The target is an antibiotic biosynthesis monooxygenase from Undibacterium.

Target sequence: MPITKIMFVRAKSGYEETLGSLLLTLVQPSRLESACLGYDLHRATEDPALWFIYQNWNSEEAFNAYMKKAVVRACLRDARHMVEASMNLHPFKMVSQPASSYIDNDHALAA

Starting minibinder: PTMPPAEAKRKLRRIRRAIRNLRAAGPISGETRAYFREAVIGLLYQIRRATDDPDVRREIREILAGL

Backbone model:
């Protein structure tokens, strides 16, 4: 069962760009995971310190396995001292129908 | 081979971009750099085992040489 994971992170003053660069290093490796249906890094348009990662995985188990990879854990440890508070990872279920871009990805994976 | 060359080439483009993003990132611990290097090497070997395409294999050797 597909699941959505949301991570909101706020950079400490002076780390706005550095945090974004670090989080960006996870985007392509995450997308290379066969279980990853989407992984997108966003920056708030009116708050340069606020970043968020929107990610969609084909199962909770696949997400948990990916989050345990040493490279992911090391990257998040490096990010820890760049954020004003602890990083907030919250699981979500998509309660609406997926957008057309995710439907296209699901059809390609189903095929 | 189990992986089509087009898929392998797409994965290699993502790997090259991941390497570029890592090199452009600010202060990253040596531990994180080491784990990224190990992960990239593992992915490159997975692709190499999955295809016989000579262009793909040449690109893998080039990426490995630059690590």
């Amino acid at each position: 069962m597909p699941i959505t994971k949301i991570m909101f992170v706020r950079a400490k003053s002076g780390y706005e760009e550095t945090l974004g660069s670090l989080l960006l290093t996870l985007v392509q490796p995450s997308r290379l995971e066969s279980a990853c249906l989407g992984y997108d890094l966003h920056r708030a348009t009116e708050d340069p310190a606020l970043w968020f990662i929107y990610q969609n995985w084909n199962s909770e188990e696949a997400f948990n396995a990916y989050m345990k990879k040493a490279v992911v854990r090391a990257c998040l440890r490096d990010a820890r001292h760049m954020v004003e508070a602890s990083m907030n990872l919250h699981p979500f279920k998509m309660v609406s129908q997926p957008a057309s871009s995710y439907i296209d990805n699901d059809h390609a994976l189903a095929a | 081979p189990t992986m089509p060359p087009a898929e392998a080439k797409r994965k290699l483009r993502r790997i090259r971009r991941a390497i570029r993003n890592l090199r452009a990132a600010g202060p990253i611990s040596g531990e994180t750099r080491a784990y990224f290097r190990e992960a990239v090497i593992g992915l490159l070997y997975q692709i190499r085992r999955a295809t016989d395409d000579p262009d793909v294999r040449r690109e893998i050797r080039e990426i490995l040489a630059g690590l």

Every structure here is predicted, and every binding outcome is computed from those structures rather than measured.

## Position 14

If we make Arg14Glu, binding is predicted to weaken. In the binder's first helix, arginine hydrogen-bonds to target Gln28 and lies against Arg31 and Leu32. Glutamate removes the like-charge pairing with target Arg31, but loses that contact and the hydrogen bond, which may outweigh the relief. We carry forward only improvements, so the starting design remains the parent.

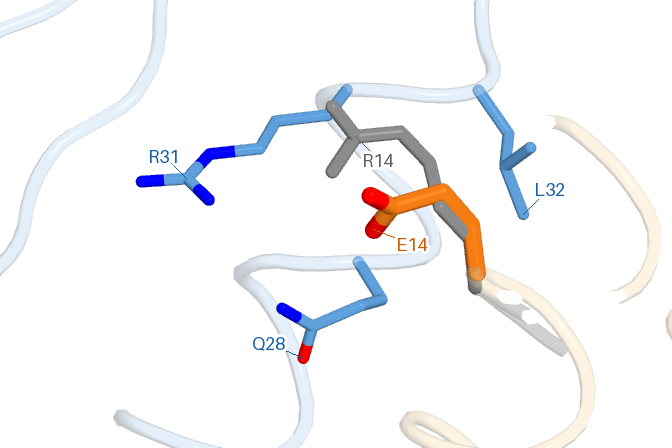
Arg14Glu, with the old side chain gray, the new one orange, and target Gln28, Arg31 and Leu32 blue. Here and below, any dashes link polar atoms that lie close in one sampled model; only those that persist from model to model count as bonds in the text.

## Positions 18 and 21

For Ala18His + Asn21Tyr, the prediction is a large loss of affinity. In the parent, these first-helix residues meet target Pro29 and Leu24, respectively. The variant cannot be placed reliably; perhaps one or both rings are too bulky.

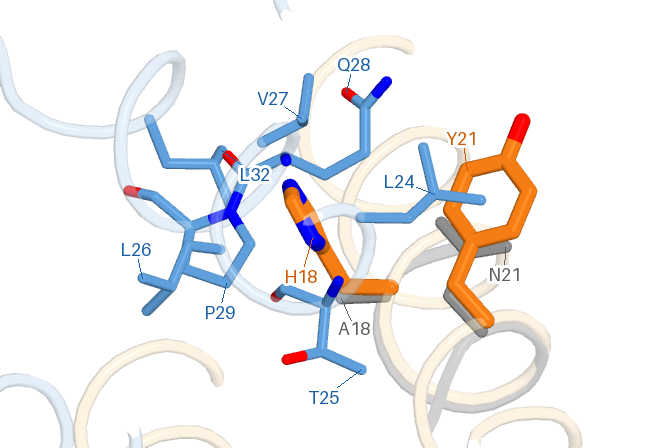
Ala18His + Asn21Tyr overlaid on the parent's pose, near target Leu24 and Pro29.

## Position 31

The Glu31Ala variant is predicted to engage the target far less strongly than the parent. This second-helix glutamate forms a salt bridge with target Arg77. Alanine cannot, and no dependable binding arrangement emerges, suggesting that the charge pair is an anchor.

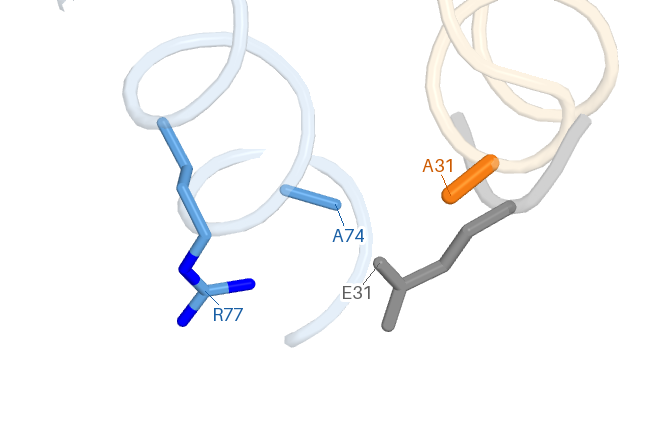
Glu31Ala beside target Ala74 and Arg77.

## Position 43

If we make Leu43Phe, predicted binding improves greatly. Leucine, on the second helix, only grazes target Leu32, whereas phenylalanine rests against both Leu32 and Pro29. The larger ring probably covers this hydrophobic patch better. This variant becomes the parent.

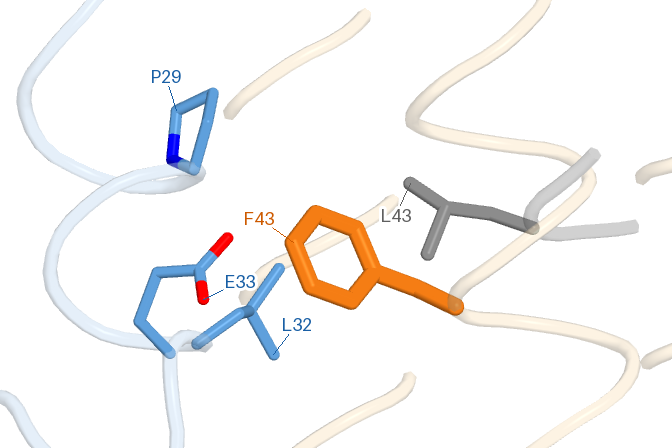
Leu43Phe beside target Pro29, Leu32 and Glu33.

## Positions 31 and 43

For Glu31Asp + Phe43Asn, computed affinity falls sharply, and the binder's placement becomes uncertain. Aspartate keeps the charge but has less reach toward target Arg77, while asparagine gives up the ring covering target Pro29 and Leu32. Either could be responsible.

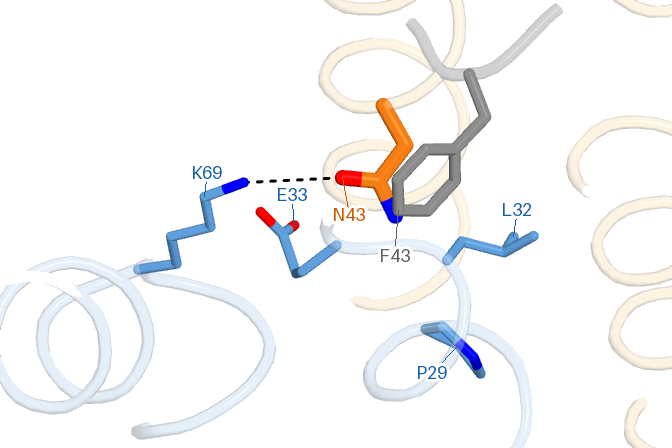
Phe43Asn beside target Pro29, Leu32, Glu33 and Lys69.

## Position 18

The Ala18Gly variant is expected to bind much more weakly than the parent. Alanine's methyl group sits against target Pro29. Glycine removes it and makes a helix more flexible, either of which might explain why no convincing complex appears in this background.

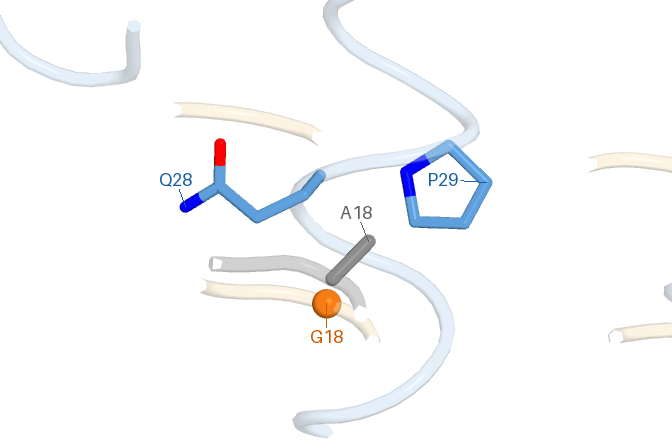
Ala18Gly beside target Gln28 and Pro29.

## Positions 21 and 22

If we make Asn21Asp + Leu22Met, binding is predicted to improve. Aspartate keeps asparagine's contact with target Leu24, and methionine settles against target Thr25, which leucine hardly reaches. The longer, flexible chain may fit better, though we cannot separate the edits. Both pass into the parent.

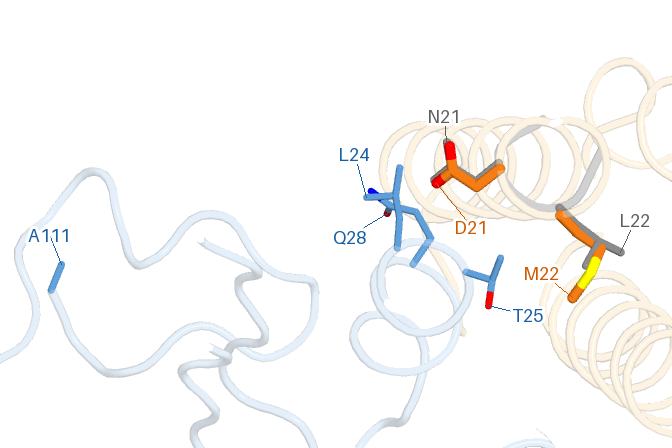
Asn21Asp + Leu22Met beside target Leu24, Thr25 and Gln28.

## Position 22

Met22His is predicted to be roughly neutral for affinity. Histidine only brushes target Thr25, and binder Ile28 loses target Leu22, but binder Ala39 gains contact with target Val71. These shifts may offset each other. The parent keeps methionine.

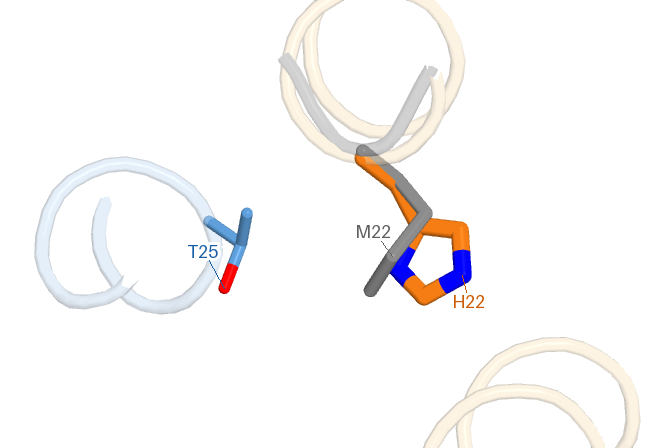
Met22His beside target Thr25.

## Positions 28, 35 and 43

The Ile28Tyr + Tyr35Trp + Phe43Tyr variant is modelled as binding far less strongly than the parent. Originally, loop residue 28 meets target Leu22, residue 35 covers target Ala70 and Val71, and residue 43 touches target Pro29, Leu32 and Glu33. Every replacement is larger, so crowding is plausible, but the resulting structure is too uncertain to tell.

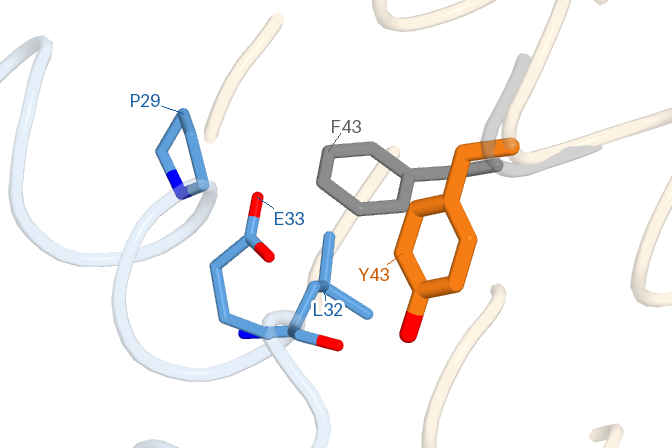
Phe43Tyr overlaid on the parent's pose, near target Pro29, Leu32 and Glu33.

## Positions 21 and 22 again

If we make Asp21Leu + Met22Thr, predicted binding suffers badly. Close contacts with target Leu24 and Thr25 become glancing ones. Others appear, including a salt bridge from binder Arg10 to target Asp104, but apparently they cannot compensate for the looser fit.

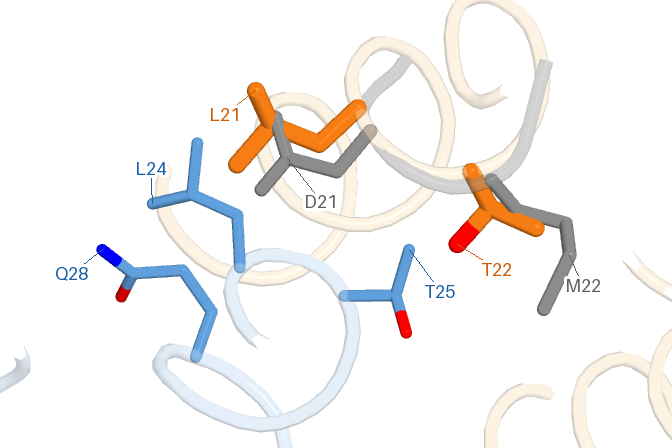
Asp21Leu + Met22Thr beside target Leu24, Thr25 and Gln28.

## Positions 11, 21 and 43

For Lys11Glu + Asp21Glu + Phe43Tyr, the prediction is much lower affinity, with no trustworthy placement. The edits reverse a charge beside target Leu32, lengthen the side chain at target Leu24, and add a hydroxyl near target Pro29 and Glu33. Tyrosine at binder position 43 has now accompanied two losses, neither of which isolates it.

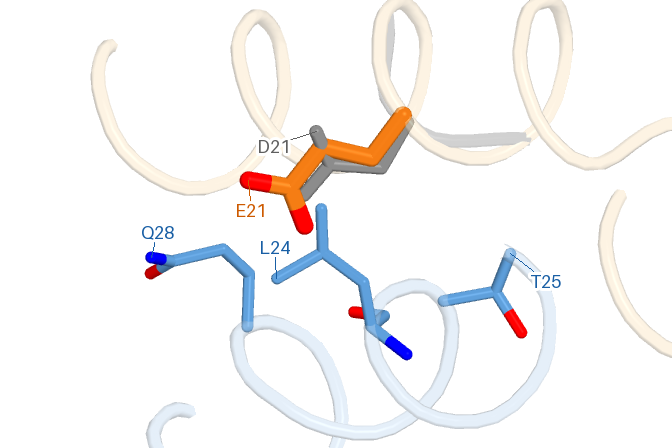
Asp21Glu overlaid on the parent's pose, near target Leu24, Thr25 and Gln28.

## Positions 11, 25 and 35

The Lys11Ala + Ala25Ser + Tyr35Arg variant is predicted to hold the target far more weakly than the parent. It shortens the chain touching target Leu32, adds a hydroxyl near target Ser21, and replaces the ring over target Ala70 and Val71 with a positive side chain. Repulsion from target Arg77 is possible, though we have no reliable complex to inspect.

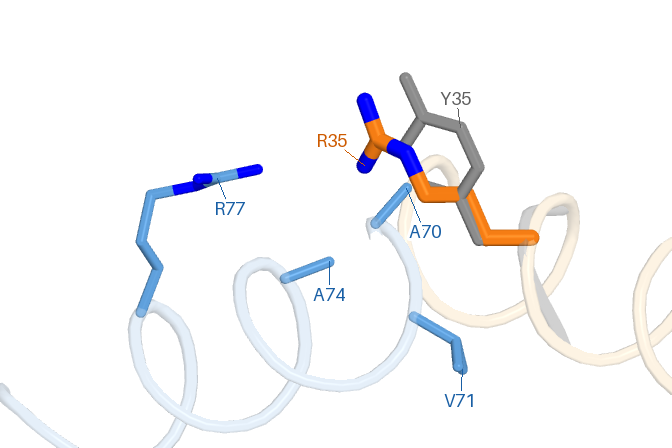
Tyr35Arg overlaid on the parent's pose, near target Ala70, Val71 and Arg77.

## Positions 14, 35 and 39

If we make Arg14Gln + Tyr35Glu + Ala39Asn, binding is expected to improve. Glutamine still touches target Leu32, giving up both the hydrogen bond to Gln28 and the like-charge pairing with Arg31. Glutamate preserves tyrosine's contacts with target Ala70 and Val71. Where alanine only skims target Val71, asparagine lies against it and hydrogen-bonds to target Lys69.

That new bond and a better charge match to the target's basic residues may both help, but no edit is isolated. All three join the parent.

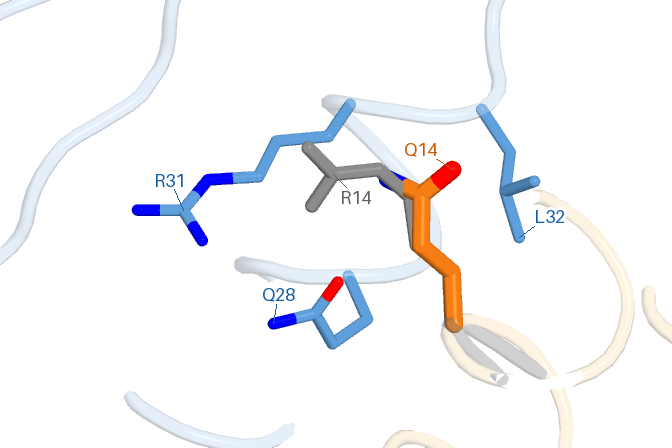
Arg14Gln beside target Gln28, Arg31 and Leu32.

## Positions 26 and 42

For Gly26Pro + Gly42Glu, computed affinity stays about the same. In the binder's loop, proline trades a backbone hydrogen bond to target Ser21 for packing against target Thr18, Ser21 and Leu22, perhaps an even exchange. Binder position 42 has no lasting target contact either way. Neither edit is kept.

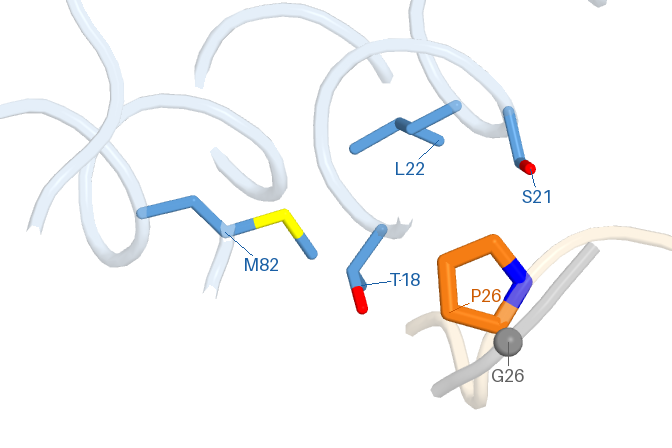
Gly26Pro beside target Thr18, Ser21, Leu22 and Met82.

## Positions 17 and 18

The Arg17Gln + Ala18Gly variant is predicted to bind about as strongly as the parent. Glutamine retains arginine's contact with target Gln28. Glycine loses target Pro29, but binder Phe36 picks it up. Recall that Ala18Gly alone is very costly in an earlier parent, so its effect seems to depend on the surrounding sequence. The parent is unchanged.

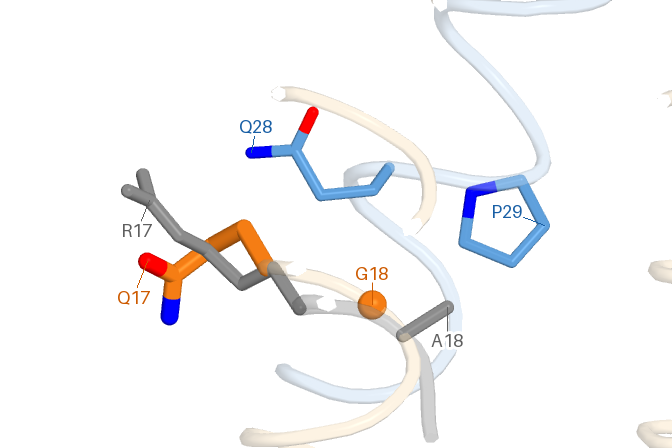
Arg17Gln + Ala18Gly beside target Gln28 and Pro29.

## Positions 11, 25 and 32

If we make Lys11Met + Ala25Met + Thr32Trp, predicted binding drops steeply, leaving no clear docking arrangement. Binder Thr32 nestles against target Ala74 and Cys75, hydrogen-bonding to the Ala74 backbone and to Asp78. Tryptophan lacks that hydroxyl and probably needs too much room, although the methionines, at positions facing target Leu32 and Ser21, may contribute.

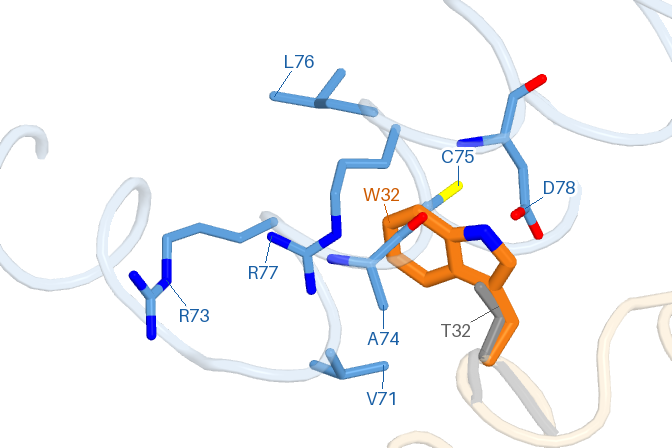
Thr32Trp overlaid on the parent's pose, near target Ala74, Cys75 and Asp78.

## Positions 18, 35 and 43

For Ala18Leu + Glu35Arg + Phe43Gln, expected affinity is far lower, and the complex is poorly defined. We have three suspects: added bulk against target Pro29, a positive charge near target Arg77, and loss of the ring over target Pro29 and Leu32.

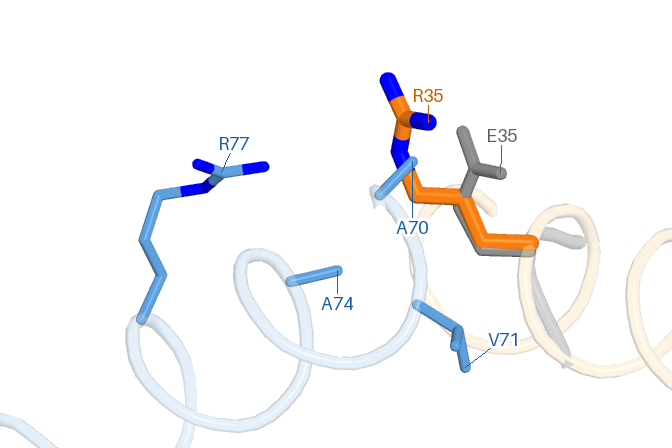
Glu35Arg overlaid on the parent's pose, near target Ala70, Val71 and Arg77.

## Positions 39, 43 and 45

The Asn39Ala + Phe43Ile + Tyr45Leu variant is predicted to engage the target less strongly than the parent. Alanine loses the hydrogen bond to target Lys69, and isoleucine keeps target Leu32 but misses Pro29 and Glu33. Binder Gly26 also loses its bond to target Ser21. These losses plausibly add up, while binder position 45 makes no consistent target contact before or after.

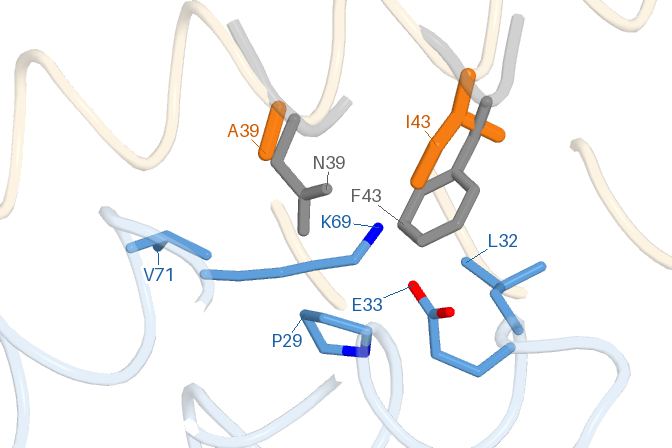
Phe43Ile + Asn39Ala beside target Pro29, Leu32, Lys69 and Val71.

## Positions 15 and 27

If we make Ile15Val + Pro27Leu, binding is predicted to be severely compromised. Valine shortens a side chain that meets target Leu32, and leucine replaces the rigid loop residue against target Thr18. Poorer packing or a floppier loop could be responsible, but without a credible structure the cause stays open.

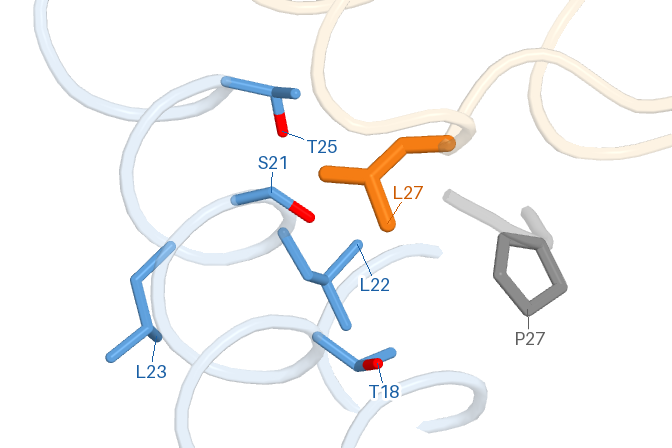
Pro27Leu overlaid on the parent's pose, near target Thr18, Ser21 and Leu22.

## What this target wants

The best design carries Arg14Gln + Asn21Asp + Leu22Met + Tyr35Glu + Ala39Asn + Leu43Phe. Its interface is confidently modelled, and it is predicted to bind far better than the start.

Final sequence: PTMPPAEAKRKLRQIRRAIRDMRAAGPISGETRAEFRENVIGFLYQIRRATDDPDVRREIREILAGL

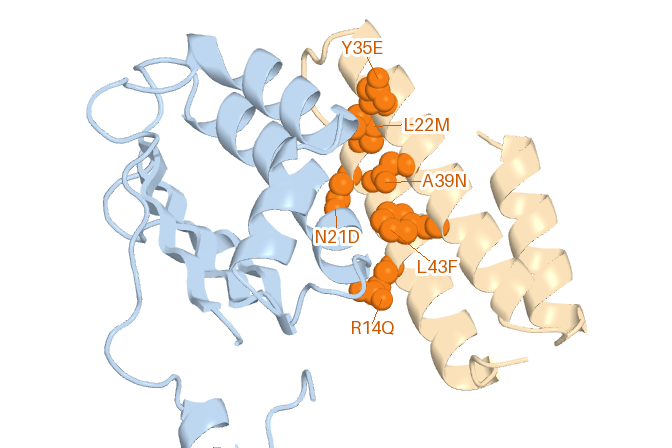
The final complex, with the target pale blue, the binder pale orange, and side chains that differ from the start as orange spheres.

The predictions most clearly favor phenylalanine at binder position 43, covering target Pro29 and Leu32. Along the first helix, they favor Lys11, Gln14 and Ile15 around the target's Leu32, a small alanine at 18, and the Asp21 and Met22 pair against target Leu24 and Thr25.

In the loop, the favored design keeps Pro27 against target Thr18, with hydrogen bonds from binder Gly26 and Ser29 to target Ser21 and Asp78, respectively. On the second helix, the predictions favor glutamate at 31 for target Arg77 and a compact, hydrogen-bonding threonine at 32. Glutamate at 35 and asparagine at 39, which reaches target Lys69, are supported as a group with glutamine at 14.

They argue against removing the binder's charge at 31 or placing glutamate at 14, and glycine at 18 is risky. With less certainty, because these edits come in combinations, they also disfavor bulk at 18 or 32, arginine at 35, and replacing the phenylalanine at 43.